# Designing a minibinder against dihydrofolate reductase

The target was bacterial dihydrofolate reductase.

Target sequence: MPSLIILVAYAIENRAIGVNNTLPWHLPGDLKRFKTLTMGKPIIMGRKTWESIGRPLPGRRNIVITRQPDLSADGVDVVNSLEAAIALAFEQSETAFVIGGEQIYAQAIEKSQQVMATEIHQSVDGDAFFPDLDEKQWRETSRDAQPEENGLNYDYVVYERIPKDLQQSTVSIP

Starting binder sequence: EKTEKERKEEVVERLKLGEKNINNFGYIRLAALNEKEEEIFEKGYQILKKKDYKAFEKLLKEVLK

In silico complex, binder last:
């Protein structure tokens, strides 16, 4: 099965992912991780995230979701839905990353089995957020605390969707 | 296809976005094309963090050379 992976960084207090279309932290280590994970793979984003980045990320297939017909740019593929983005991404790759923003993350949670998060120990007055992951459907499977960087503590965390467990529902023994 | 001059002008344009709001450097650095751009954007960030605007103008001139 092809893997759609959500890749996100957020402040842990309120799950803020941004402020005025900017990143309110400076974490070179997380930037290197983002590049390492995504290099050579399709990346899927909404129009606001594309406009904030401002140019195609090198070495990766850049797929932008928008329903606005006027977007055209060299070096990106434009589609009008997440479903179309996923189909396009998986034509030539078994892995694709969703990199934002808030609206696209909310849709991707319904279609993904894995969230790779950077959880930043910071208070941020944000205006865009990563949705809560329902604990009945998602489980933390890995947590890797990073060395402090620029006065910030942060962890790399993996969440995986819990498979429906029909065996547990049929076996109610003490 | 972009010329070297056009690429330098684009680097200056992005540094100026960082001057307007230092938090723009998050996405500016994410989209660096190569190690040379990564170094230029990191230097620009550090200069602007210190509010050393004379050094920043010198950096812009050096990039365009």
């Amino acid at each position: 099965m092809p893997s759609l992976i959500i890749l996100v960084a957020y402040a842990i207090e309120n799950r803020a992912i941004g402020v005025n279309n900017t990143l309110p932290w400076h974490l070179p280590g997380d930037l290197k991780r983002f590049k390492t994970l995504t290099m050579g793979k399709p990346i899927i984003m909404g129009r606001k995230t594309w406009e904030s980045i401002g140019r195609p990320l090198p070495g990766r297939r850049n797929i932008v979701i928008t329903r606005q017909p006027d977007l055209s740019a060299d070096g990106v593929d434009v589609v009008n839905s997440l479903e179309a983005a996923i189909a396009l991404a998986f034509e030539q790759s078994e892995t694709a990353f969703v990199i934002g923003g808030e609206q696209i993350y909310a849709q991707a949670i319904e279609k993904s089995q894995q969230v790779m998060a950077t959880e930043i120990h910071q208070s941020v007055d944000g205006d865009a957020f990563f949705p809560d992951l329902d604990e009945k459907q998602w489980r933390e499977t890995s947590r890797d605390a990073q060395p402090e960087e620029n006065g910030l503590n942060y962890d790399y965390v993996v969440y995986e969707r819990i498979p429906k467990d029909l065996q547990q529902s049929t076996v109610s023994i003490p | 296809e972009k010329t070297e001059k056009e690429r330098k002008e684009e680097v200056v344009e992005r540094l100026k976005l960082g001057e307007k709001n230092i938090n723009n450097f998050g996405y500016i650095r994410l989209a660096a094309l190569n190690e040379k751009e990564e170094e230029i954007f990191e230097k620009g960030y550090q200069i602007l963090k210190k509010k050393d605007y004379k050094a920043f103008e010198k950096l812009l001139k050096e990039v365009l050379k």

Every structure and binding outcome described here came from computation, and none from experimental measurement.

## E42L

The first variant changed E42, in the binder's third helix, to leucine, and predicted affinity decreased sharply. The glutamate had only grazed the target's H26, and the leucine found no lasting partner. Elsewhere, the binder's E10 gained a close contact with target R55.

These small shifts do not account for so large a drop. One possibility is that a carboxylate suits the neighborhood of a histidine, with which it can hydrogen bond, whereas leucine offers no polar group. The starting design remained the template.

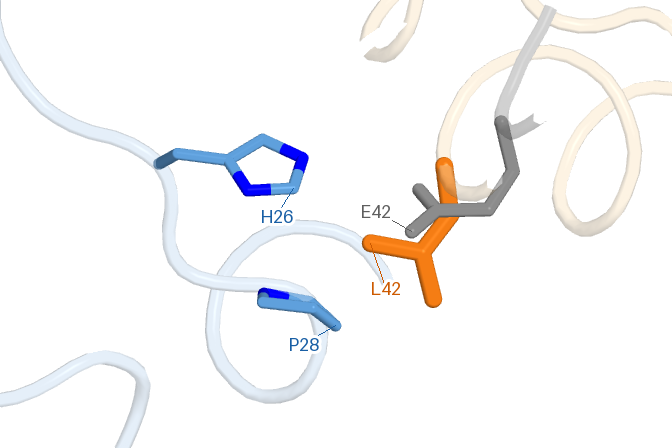
E42L is shown near target H26 and P28, with the old side chain in gray, the new one in orange and the target's residues in blue. Each close-up shows one of several predicted models, with close polar atoms joined by dashes; only those that persist from model to model count as bonds in the text.

## N23G

Replacing N23 in the binder's second helix with glycine gave a much poorer predicted binder. The asparagine had rested against T22 in a target loop, which the glycine scarcely reached, and the binder shifted on the target. Binder Y27 lost its contact with target N21, and binder L30 lost target I53. The binder's R14 moved its hydrogen bond from the backbone of target I53 to that of P56, while binder R7 came to lie against target P58.

The cost may have come from this wider rearrangement more than from the missing side chain itself. The change was dropped.

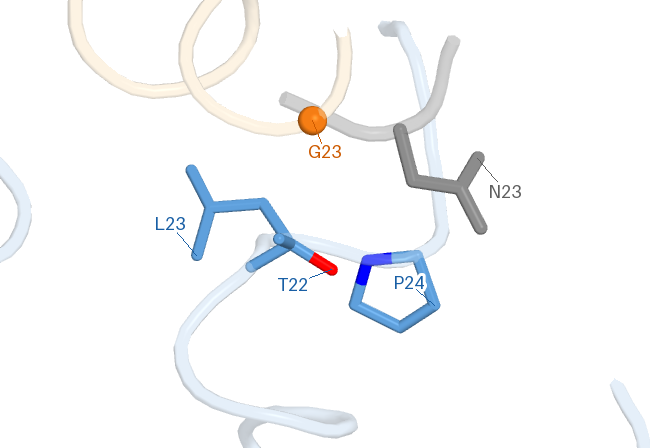
N23G is shown beside target T22, L23 and P24.

## L30F

Predicted affinity was far lower with L30F. In the template, this leucine in the binder's second helix nestled among the target's L31, F34, I53 and L57, a distinctly hydrophobic patch. The phenylalanine variant could not be placed on the target reliably, so its contacts are unknown.

Phenylalanine is also hydrophobic, but it is larger and its ring is rigid. The likely lesson is that this site selects for shape as well as nonpolar character. The template kept L30.

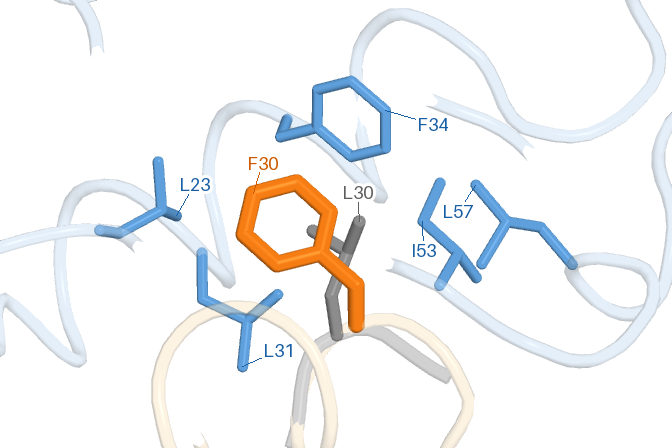
L30F is shown among target L23, L31, F34, I53 and L57.

## E37M

E37M, in the binder's third helix, left predicted affinity essentially unchanged. The glutamate had formed a salt bridge with target R55, while the methionine made no consistent contact. Binder R14 also stopped leaning on R55, the backbone hydrogen bond between binder A31 and R55 disappeared, and binder R29 no longer lay against target H26.

A salt bridge can look important and still contribute little, since charged groups give up favorable interactions with water in order to pair. Here the binder's E10 also paired with R55, which may have made E37 dispensable. With nothing gained, the template stayed as it was.

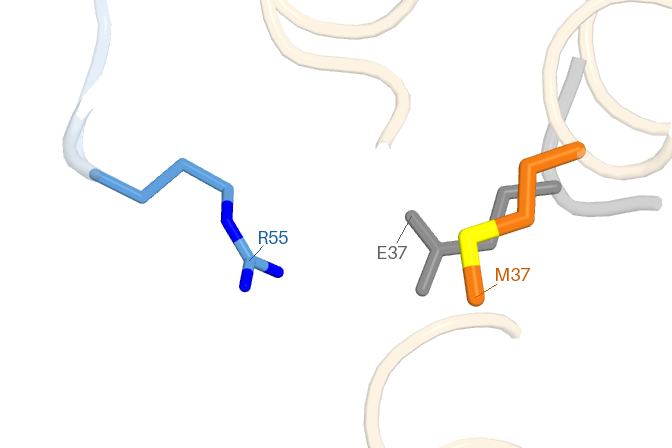
E37M is shown with target R55.

## L30K

Lysine at binder position 30 was expected to reduce affinity. It still lay against the target's L31 and F34, as the leucine had, but no longer met I53 or L57.

The carbon chain of lysine can stand in for part of a leucine, but it ends in a charge that is costly to bury among nonpolar residues. Together with L30F, this suggests that the site prefers an uncharged side chain of moderate size. Leucine was retained.

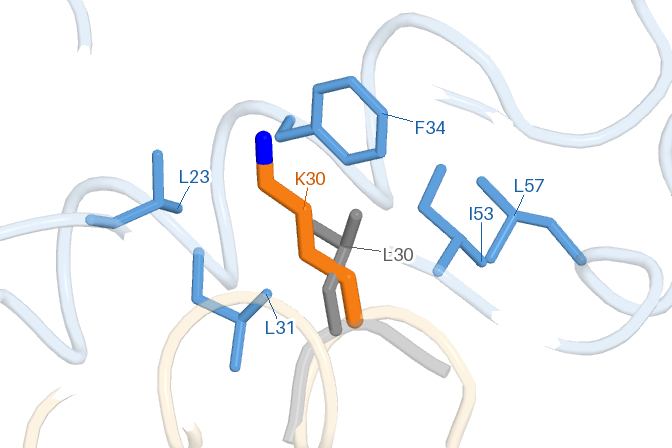
L30K is shown among target L23, L31, F34, I53 and L57.

## A32M

Predicted affinity decreased when A32, in the loop after the binder's second helix, became methionine. The alanine had made only glancing contact with target R55 and P58. The methionine brushed those residues and target K35 without settling against any of them, and binder N23 gained a contact with target L23.

The contacts give no clear reason for the decrease, although the extra bulk evidently found no pocket to fill. The change was not kept.

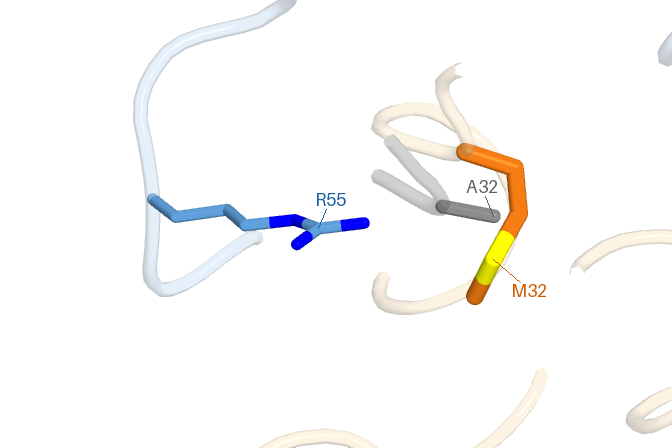
A32M is shown near target R55.

## R14Q

The R14Q variant was a far poorer predicted binder. From the binder's first helix, R14 had hydrogen bonded to the backbone of target I53 and lain along target R55, despite their shared positive charge. Glutamine stayed against R55 and hydrogen bonded to it, but the bond to I53 was gone, as was the backbone hydrogen bond from binder A31 to R55.

Removing a close pair of like charges might seem helpful. However, arginine's reach and its hydrogen bond to the target backbone apparently outweighed any repulsion. R14 stayed in the template.

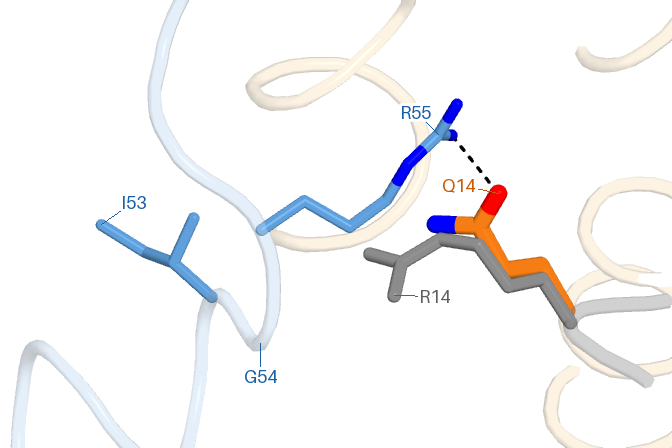
R14Q is shown with target I53, G54 and R55.

## A31M

With A31M, at the end of the binder's second helix, predicted affinity fell steeply. The alanine had sat against target R55 and hydrogen bonded to it through the binder's backbone. No trustworthy binding arrangement emerged for the methionine variant.

When a residue's backbone comes this close to the target, there is often little space for its side chain. Crowding is therefore a plausible explanation, though no dependable structure confirmed it. The alanine was kept.

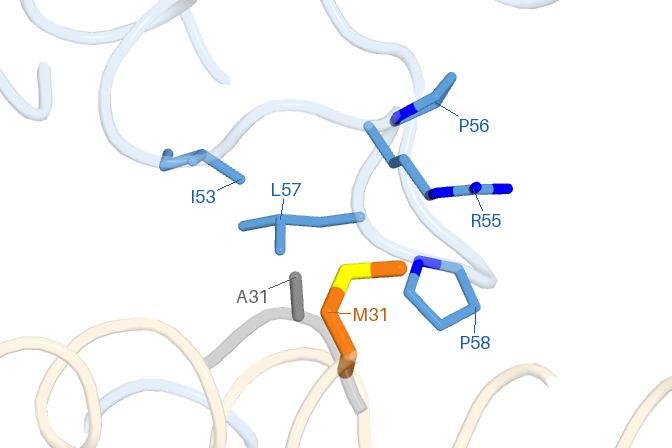
A31M is shown beside target I53, R55, P56, L57 and P58.

## E42Y

Tyrosine at binder position 42 was expected to reduce affinity greatly. Where the glutamate had lightly touched target H26, the tyrosine lay against target P28. The binder also moved, and its Y27 lost contact with target N21.

Aromatic rings often sit well on proline, but this new contact came with a disturbed fit elsewhere. Both replacements for E42 had removed a negative charge and added a more hydrophobic group, so the acid may have mattered more than its faint contact implied. The template was unchanged.

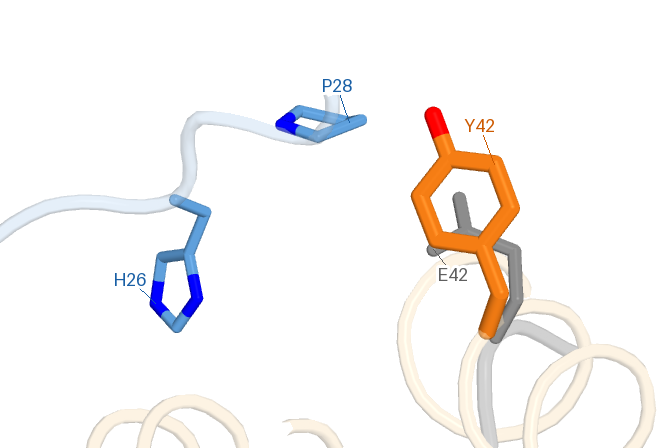
E42Y is shown near target H26 and P28.

## R14D

Predicted affinity was much lower for R14D. The binder's arginine had bonded to the backbone of target I53 while lying beside R55, and with aspartate in its place the position of the binder became too uncertain to interpret.

On charge alone, an acid should suit a neighboring arginine. But aspartate is short and cannot donate a hydrogen bond to a backbone carbonyl. As with R14Q, the result suggests that length and hydrogen bonding counted for more here than charge matching. The change was discarded.

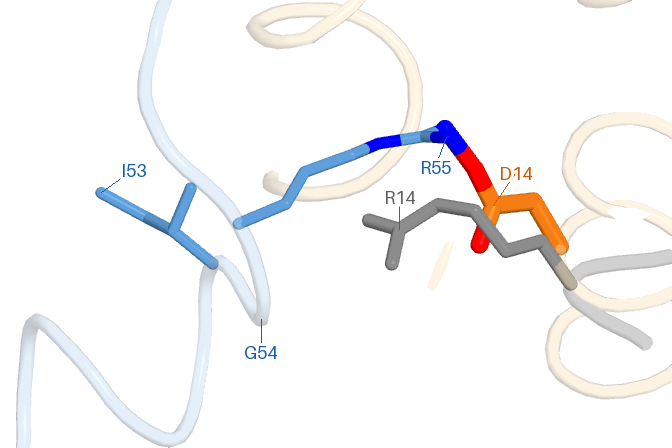
R14D is shown with target I53, G54 and R55.

## L33E

Predicted affinity increased with L33E, a change in the loop between the binder's second and third helices. The leucine had lain against target R55 and P58, whereas the glutamate only skimmed them. Binder R29 also ceased to rest on target H26.

Thinner contacts do not readily explain a gain. A reasonable inference is that a negative charge near R55 was favorable even without tight pairing, and that this loop position tolerated a polar side chain well. The L33E variant became the template.

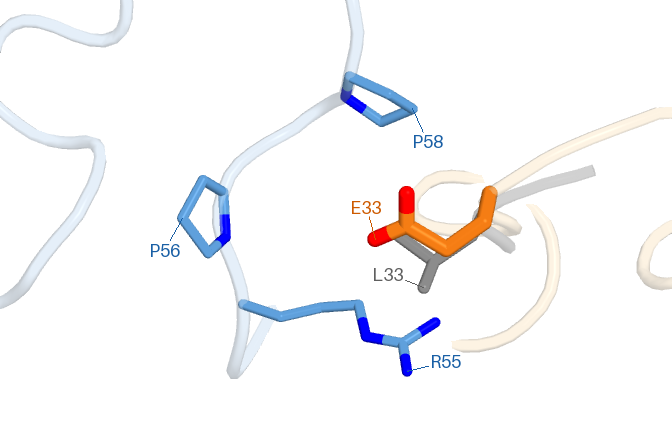
L33E is shown near target R55, P56 and P58.

## N24Y

Adding N24Y to the new template produced a much poorer predicted binder. This asparagine in the binder's second helix had hardly touched target T22, and the tyrosine made firmer contact with it. Meanwhile, target R55 lost its close contact with binder R14 and its hydrogen bond to the backbone of binder A31.

The large ring may have strained the fit, although E37M had lost the same R55 contacts with little effect, so those losses alone are not a sufficient explanation. N24Y was not carried forward.

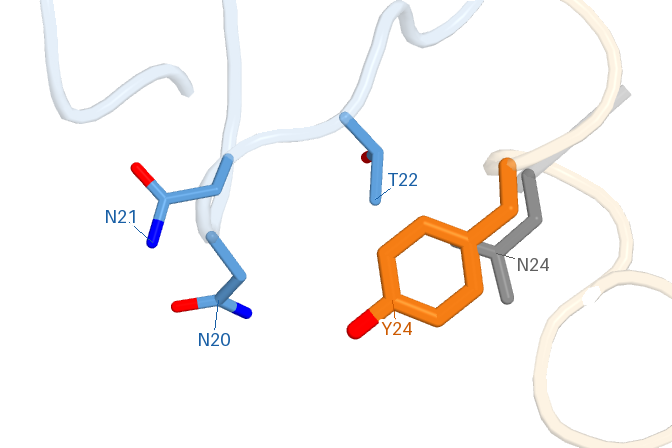
N24Y is shown beside target N20, N21 and T22.

## R29W

R29W, in the binder's second helix, was expected to enhance affinity. In the template, the arginine rested on target L31. Tryptophan kept that contact and extended it to K32 and K35, along the same target helix. In exchange, binder L30 drew away from target I53 and L57, and binder A31 lost its backbone hydrogen bond to target R55.

Lysines have long carbon chains that offer a good surface to a broad aromatic ring. The change also removed a positive charge from their vicinity, and both effects may have helped. The template now carried L33E + R29W.

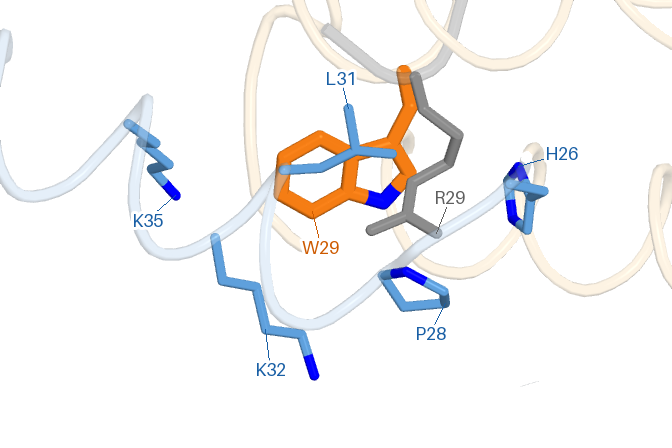
R29W is shown with target H26, P28, L31, K32 and K35.

## W29F

Predicted affinity was lower when the binder's new tryptophan became phenylalanine. The smaller ring still met target L31 and K32, but it touched P28 in place of K35. Several earlier interactions returned: binder L30 met target I53, and target R55 regained its hydrogen bond to binder A31 and its salt bridge with binder E37.

Those recovered contacts did not compensate. Because phenylalanine is also uncharged and aromatic, the comparison suggests that tryptophan's broader surface and its reach to K35 mattered. W29 was retained.

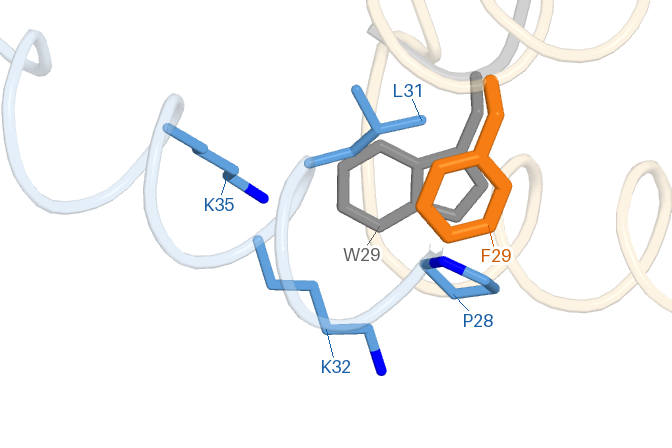
W29F is shown with target P28, L31, K32 and K35.

## G44A

G44A made no appreciable difference to predicted affinity. Neither glycine nor alanine at this position in the binder's third helix made sustained contact with the target. Alanine generally favors a helix more than glycine does, but any such benefit did not show in the predicted binding. The template kept its glycine.

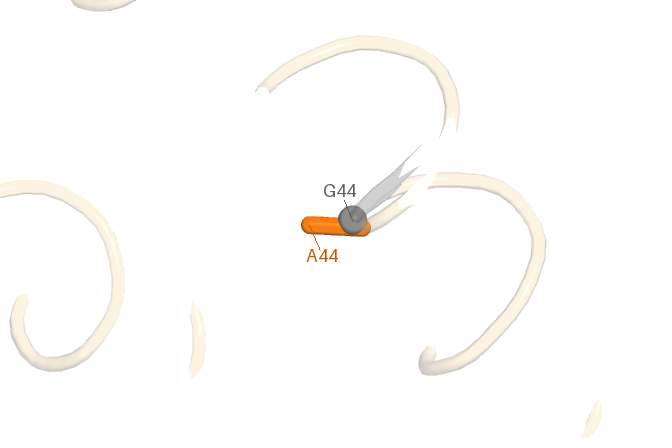
G44A is shown with no target residue close enough to be drawn.

## N23G on the L33E + R29W template

In this background, N23G left predicted affinity about the same. The binder's asparagine had again rested on target T22, but this time the glycine formed a backbone-to-backbone hydrogen bond with target L23.

The same change had been very costly in the starting design, where the binder shifted. Here the new bond may have offset the lost contact, or the other changes may have steadied the binder. A change's effect can thus depend on the sequence around it. The template kept N23.

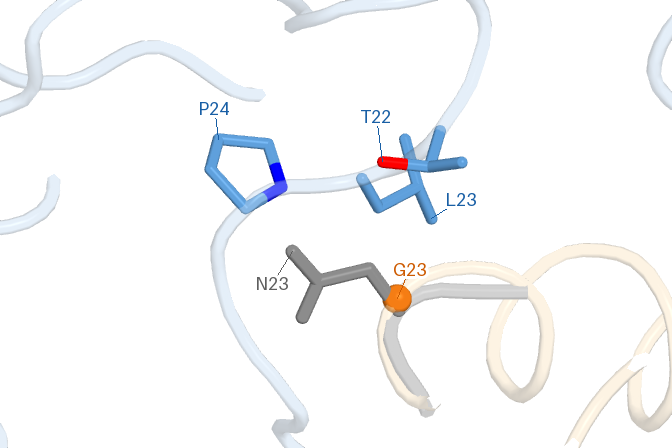
N23G is shown on the later template beside target T22, L23 and P24.

## The final design

The best design overall was L33E + R29W. It was a better predicted binder than the starting design, and its interface was modelled with confidence. In the final model, binder E33 formed a salt bridge with target R55, and binder E42 hydrogen bonded to target H26. These contacts support the inferred value of both acids, although neither had been firm in the earlier comparisons.

Final binder sequence: EKTEKERKEEVVERLKLGEKNINNFGYIWLAAENEKEEEIFEKGYQILKKKDYKAFEKLLKEVLK

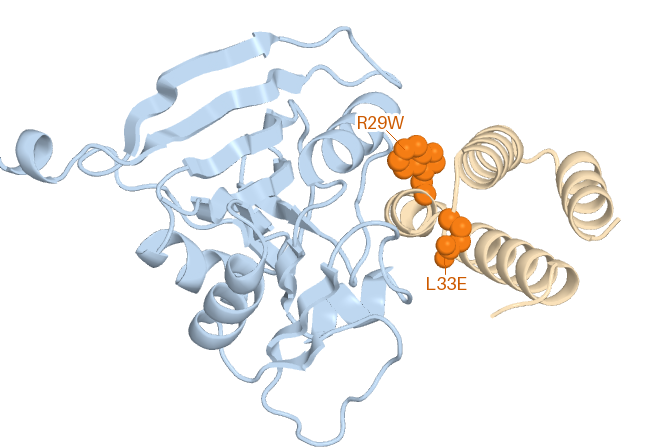
The whole final complex is shown with the target in pale blue, the binder in pale orange and the side chains that differ from the start as orange spheres.

## What this target wants from a binder

The predictions favor a hydrophobic center on the binder's second helix. Position 30 did best with leucine against target L31 and F34, and position 29 with tryptophan across target L31, K32 and K35. Binder Y27 lay against target T22, L23, S52 and I53, but it was never varied, so its contribution is untested.

Around target R55, the predictions favor a long hydrogen bond donor at binder position 14, where arginine reached the backbone of target I53, along with a small residue at 31 and glutamate at 33. Glutamate was also preferred at binder position 42, beside target H26. Binder E10 and E38 formed salt bridges with target R55 and K35, respectively, but were untested, while E37 was replaceable in the starting design.

The predictions argue against extra bulk at binder positions 24, 30, 31 and 32, a positive charge at 30, a shorter side chain at 14, and hydrophobic replacements at 42. Asparagine was the safer choice at position 23, since glycine was tolerated in only one background.